# Designing a minibinder against methionine–tRNA ligase

The target is methionine–tRNA ligase, the enzyme that attaches methionine to its tRNA; the chain used here may be just one domain of it.

Target sequence: MEITIDDFAKIEMKVGIVKKAERIEGTKLLRLIIDVGGEDRQIISGIAEYYTPEQMINKKVIVLTNLKPKMIRGYESQGMILAAGCKEDEEKGIKPSLLTPDSEVPSGTRIC

Starting binder, a helical design of 79 residues: HHYDREIAIIEGEIKRIMPQLEPLYDLAEAQLAAVKANPGSGAFKKLKKAWNKTEDEIEYLEEIASELMQLVKELAANQ

Folding the sequences together gives this model.
Amino acid sequence: MEITIDDFAKIEMKVGIVKKAERIEGTKLLRLIIDVGGEDRQIISGIAEYYTPEQMINKKVIVLTNLKPKMIRGYESQGMILAAGCKEDEEKGIKPSLLTPDSEVPSGTRIC
Amino acid sequence: HHYDREIAIIEGEIKRIMPQLEPLYDLAEAQLAAVKANPGSGAFKKLKKAWNKTEDEIEYLEEIASELMQLVKELAANQ
Repeated sequence: MEITIDDFAKIEMKVGIVKKAERIEGTKLLRLIIDVGGEDRQIISGIAEYYTPEQMINKKVIVLTNLKPKMIRGYESQGMILAAGCKEDEEKGIKPSLLTPDSEVPSGTRIC
Repeated sequence: HHYDREIAIIEGEIKRIMPQLEPLYDLAEAQLAAVKANPGSGAFKKLKKAWNKTEDEIEYLEEIASELMQLVKELAANQ
């Protein structure tokens, strides 16, 4: 199904820098605090099998910032980080790979 | 206020859903531990499938709870 540029324009994404990361015990989830340009976001992400908290600290990521908040394992998740490789791709041996800017850009830079 | 009754009904539904999650969290934790303990075994696919099914149920209930909480916030903001 095709979309228009107006459909894409509804999506707000920004470069973020991970300030804090921890595992949620007994899950495959990381709890992340991400600076998206003068605002911190708590984001729960299902990448703990592939990224450690130590790998996440100071990492630049792409954040979908206008996703409706969700309750995940008792935490409010205020967005989503983007990765290549979805849940369905694991059966094909494709591991999630986080999207990051190709070159240096500040946190809060908009994705277009 | 116009929405007090609706908010109370929705909050009641949230209170019914949230206790159902705790045993599912416990079950998912145990299932994940079993998956990690049996890498490459003949039972691995069945163990992972069971864990995924529990996680799908958790996600379903959490999505409903999240939508109801958002609706309460919207109704409260418009009183």

The site has two parts. One is a target loop containing Gly26, Thr27 and Lys28. The other runs from Lys68 through Pro69, Lys70, Met71, Ile72, Arg73 and Gly74 to Glu76, mixing strand and loop. Binder helices 1 and 2 face this surface.

Every structure and every effect on binding described here is a computer prediction, not a measurement. Each variant is built on, and compared with, the best design so far, called the baseline. Replacements always refer to the binder.

## Around target Arg73 and Gly26

The first variant combines Y25W and E59D. Tyr25, on helix 1, rests against target Arg73, while Glu59, on helix 2, has no lasting contact with the target. The pair is predicted to be beneficial and becomes the baseline. Trp25 touches both Arg73 and Gly74, whereas Asp59 still makes no steady contact. The broader indole ring may cover this loop better, but the two replacements are not tested separately, so neither can claim the gain.

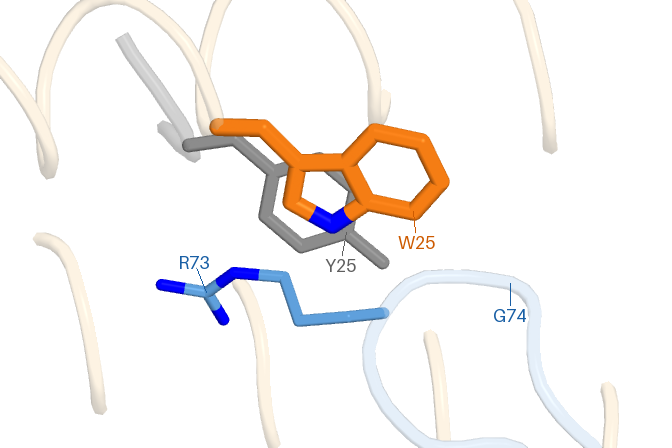
Y25W beside target Arg73 and Gly74, with the old side chain in gray, the new one in orange and target residues in blue. Here and below, any dashes link polar atoms that lie close in one sampled model; the text follows the consensus of the predictions, so the two can differ.

E55D shortens Glu55, a helix 2 residue that forms a salt bridge with target Arg73. The variant scores far below the baseline and is dropped. No reliable bound arrangement emerges. Aspartate keeps the charge but has one less methylene, so the geometry of the pairing probably matters.

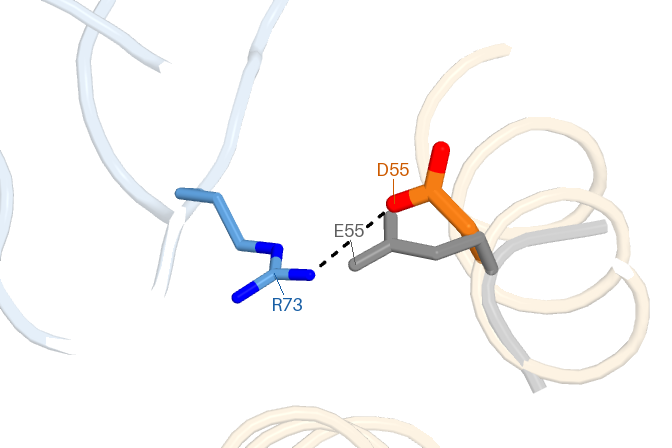
E55D with target Arg73.

On helix 1, E29A trims a glutamate that lies against target Gly26. This is predicted to stabilize the complex, and Ala29 joins the baseline. Alanine keeps the Gly26 contact. A methyl group plausibly fits this close approach to the target backbone better than a long, charged side chain, and alanine also favors helices.

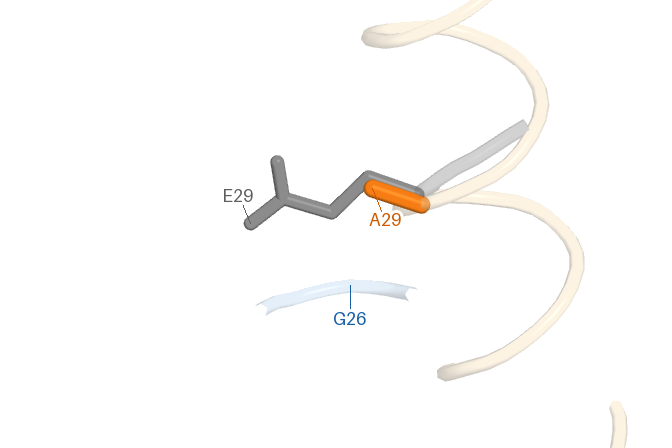
E29A next to target Gly26.

E55R reverses the charge of the glutamate paired with target Arg73. It is predicted to be strongly deleterious and is not kept. The binder has no dependable pose, most likely because an attraction has become a repulsion between two arginines.

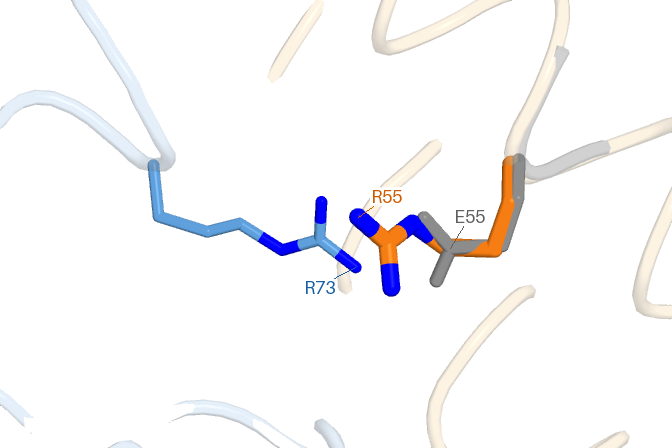
E55R and target Arg73, with the variant superimposed on the earlier design's pose.

## The backbone and side chain of target Arg73

E62K changes a helix 2 glutamate that sits against target Met71 and Ile72 and hydrogen-bonds to the backbone of Arg73. Predicted binding falls sharply, so Glu62 stays. The variant cannot be placed on the target with confidence. A carboxylate can accept a hydrogen bond from a backbone NH; lysine cannot, and it probably also suffers from bringing positive charge to a basic stretch.

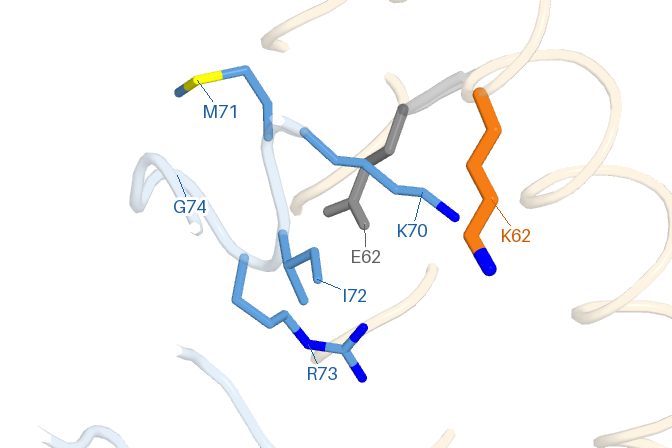
E62K, overlaid on the earlier design's pose, with target residues Lys70 through Gly74.

The next variant pairs E55D with Q70S, both on helix 2. Glu55 is the salt-bridge partner of target Arg73, and Gln70 only grazes target Pro69. The combination scores far below the baseline and is discarded. Here Asp55 does reach Arg73, and Ser70 just brushes target Lys68. These contacts do not explain the loss. Since E55D also fares badly alone, it is the likely cause, which suggests that merely having a salt bridge is not enough.

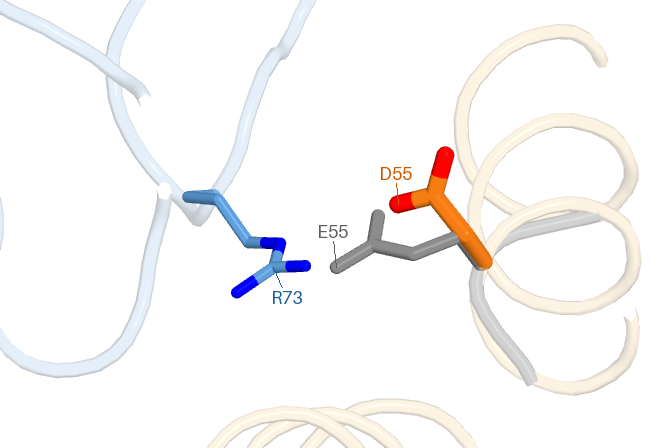
E55D and target Arg73 in the variant that also carries Q70S.

A28Q enlarges Ala28, a helix 1 residue in only faint contact with target Gly26 and Arg73. The replacement is predicted to destabilize the complex severely and is set aside. No trustworthy pose is found. Perhaps there is little room here: a residue with few contacts can still matter by being small.

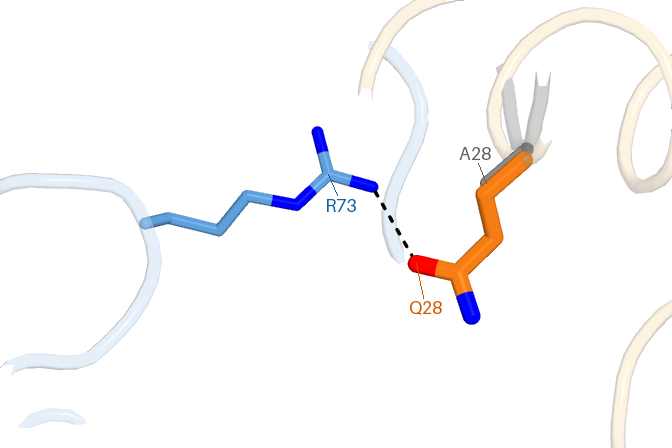
A28Q near target Arg73.

W25Q exchanges the ring covering target Arg73 and Gly74 for a flexible amide. It is predicted to diminish binding greatly, and the baseline keeps Trp25. The binding mode becomes uncertain. Both tyrosine and tryptophan offer the arginine a flat aromatic face, and losing that surface is a plausible cause.

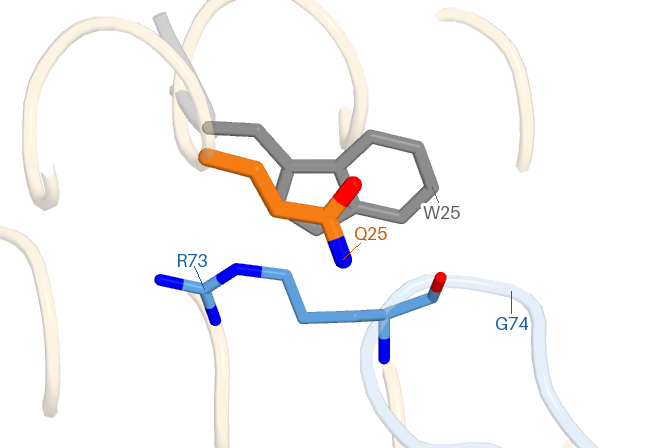
W25Q with target Arg73 and Gly74, shown by laying the variant onto the earlier design's pose.

E55Y puts an aromatic ring in place of the glutamate that bridges to target Arg73. The variant scores far lower and is not carried forward. Again, no convincing complex forms in the model. With aspartate, arginine and tyrosine all doing poorly, position 55 appears to need both the charge and the length of glutamate.

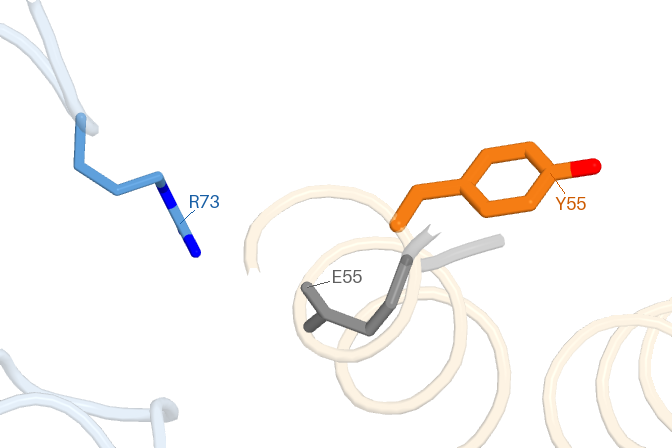
E55Y facing target Arg73.

## The flanks: target Lys68 to Glu76 and the Gly26 loop

Q70Y and K73N come together on helix 2. Gln70 makes slight contact with target Pro69, and binder Lys73 forms a salt bridge with target Glu76. The pair is predicted to be roughly neutral, leaving the baseline unchanged. Tyr70 now leans on target Lys68, while Asn73 holds no steady contact. New packing may offset the lost salt bridge, or both may matter little.

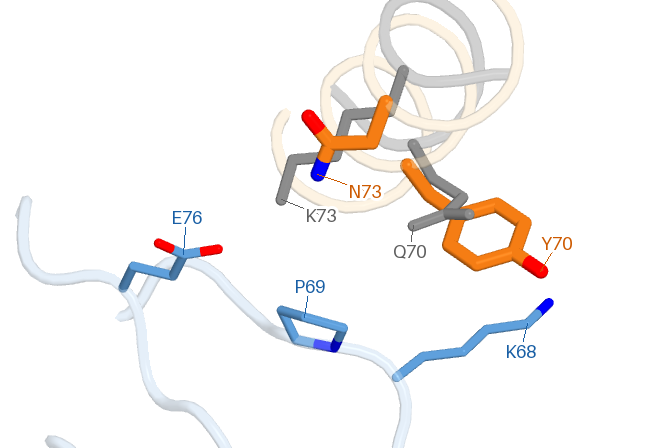
Q70Y and K73N with target Lys68, Pro69 and Glu76.

A29T adds a branch to the alanine that meets target Gly26. It is predicted to be deleterious, so Ala29 remains. Threonine still touches Gly26, and the contacts alone do not account for the drop. Its extra bulk or its weaker preference for helices may be responsible.

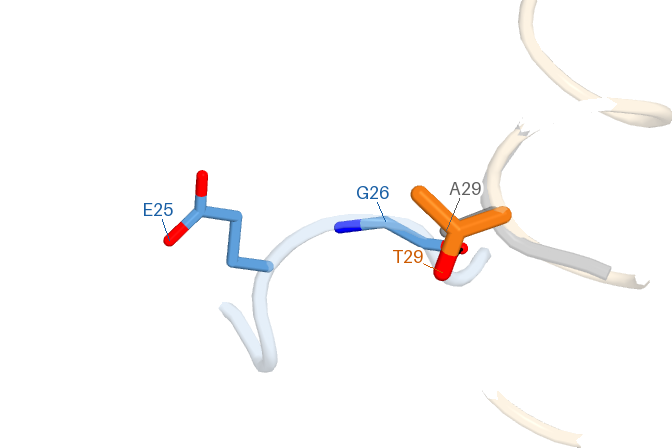
A29T beside target Glu25 and Gly26.

Another variant combines L32F and S66E. Leu32, on helix 1, nestles against target Thr27 and Lys28. Ser66, on helix 2, contacts target Lys70 and hydrogen-bonds to the Met71 backbone. Together the replacements are predicted to diminish binding, and neither is kept.

Phe32 adds a contact with Gly26. Glu66 retains the serine's interactions and also reaches Pro69 and Glu76. Elsewhere, binder Met18 meets target Met71, and binder Glu62 gains packing with Arg73 and a hydrogen bond to the Gly74 backbone, but binder Ile58 loses contact with Arg73. That loss, or repulsion between Glu66 and target Glu76, could outweigh the gains; the blame cannot be assigned to one replacement. More contacts need not mean a better design.

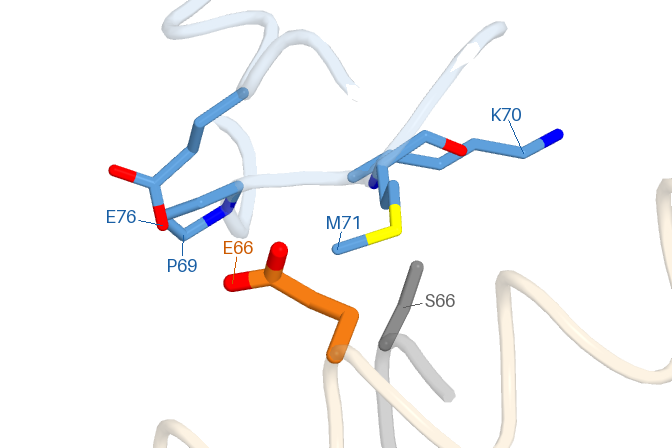
S66E among target Pro69, Lys70, Met71 and Glu76.

A29D places a short acid where alanine touches target Gly26. It scores far below the baseline and is dropped. The binder's placement is no longer reliable. Aspartate holds its charge close to the helix, perhaps too near the target backbone and the neighboring target Glu25. The longer glutamate of the starting design may have been freer to turn away.

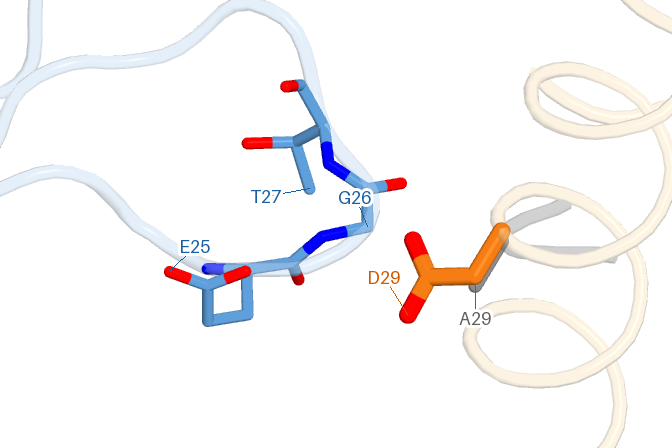
A29D with target Glu25, Gly26 and Thr27, the variant being overlaid on the earlier design's pose.

Q70N shortens the glutamine that skims target Pro69. This is predicted to boost binding, and Asn70 enters the baseline. Its amide hydrogen-bonds to the Pro69 backbone. The shorter side chain seems to present a donor at a suitable distance from the proline carbonyl, turning a glancing contact into a specific one.

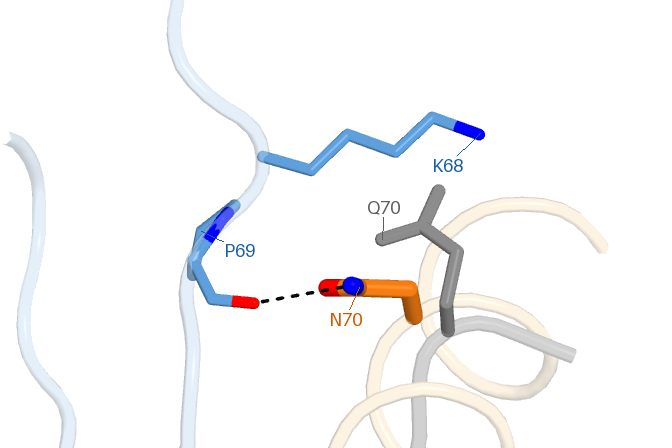
Q70N near target Lys68 and Pro69.

## Target Ile72, Lys70 and Lys28

E62R replaces the glutamate that lies against target Ile72 and bonds to the Arg73 backbone. It is predicted to destabilize the complex heavily and is not adopted. As with lysine here, no well-defined pose results, which supports a need for a hydrogen-bond acceptor and an intolerance of positive charge.

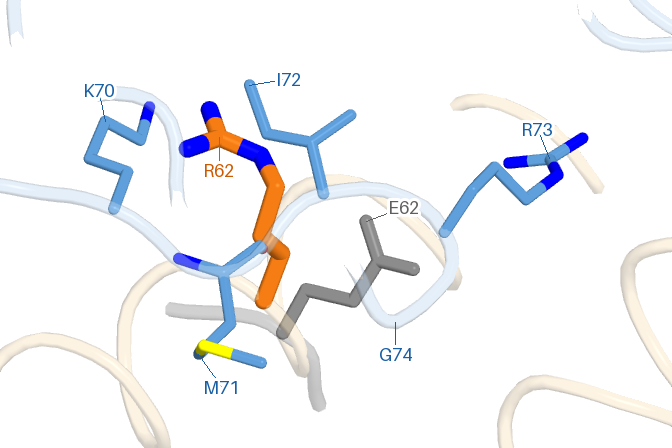
E62R superimposed on the earlier design's pose, with target residues Lys70 through Gly74.

L32D and E63Y alter both helices. Leu32 contacts target Thr27 and Lys28, and Glu63 forms a salt bridge with target Lys70. The pair is predicted to be highly deleterious, and the baseline stands. Asp32 hardly reaches Lys28, and Tyr63 has no persistent contact. Nonpolar packing and a charge pair disappear together, so either or both could explain the result.

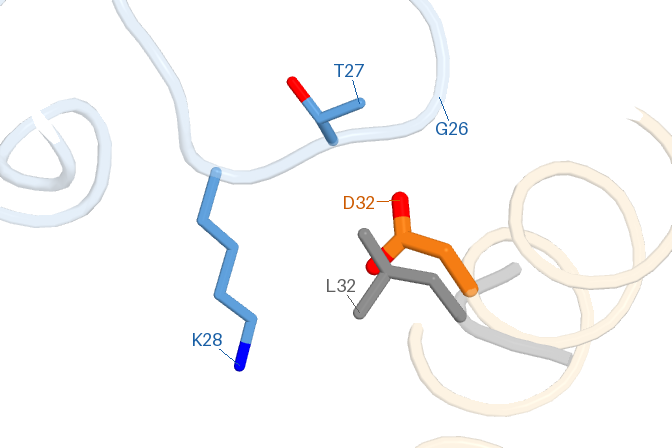
L32D opposite target Gly26, Thr27 and Lys28.

## The resulting interface

The best design overall carries Y25W, E29A, E59D and Q70N. It scores far above the starting design, and its interface is predicted with confidence.

Final sequence: HHYDREIAIIEGEIKRIMPQLEPLWDLAAAQLAAVKANPGSGAFKKLKKAWNKTEDEIDYLEEIASELMNLVKELAANQ

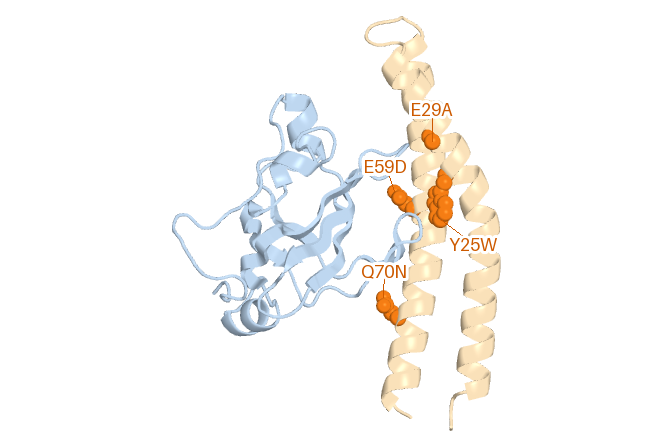
The whole final complex, with the target in pale blue, the binder in pale orange and side chains that differ from the start as orange spheres.

The predictions favor a binder organized around target Arg73: an aromatic ring at binder position 25, Ile58 against the arginine, Glu55 pairing with its charge and Glu62 bonding to its backbone. Facing target Gly26, they favor alanine at positions 28 and 29. Leu32 and Trp51 supply nonpolar packing around target Lys28, although Trp51 is never varied.

Further along helix 2, the favored design uses Glu63 to pair with target Lys70, Ser66 and Asn70 to bond to the target backbone, and the untested Met69 to cover target Met71 and its neighbors. The salt bridge from binder Lys73 to target Glu76 may be dispensable, at least alongside Tyr70.

The predictions argue against positive charge at positions 55 and 62, a shorter acid or a ring at 55, glutamine at 25, and larger side chains at 28 and 29. Less firmly, because these changes come only in pairs, they discourage an acid at 32 or 66 and the loss of Glu63.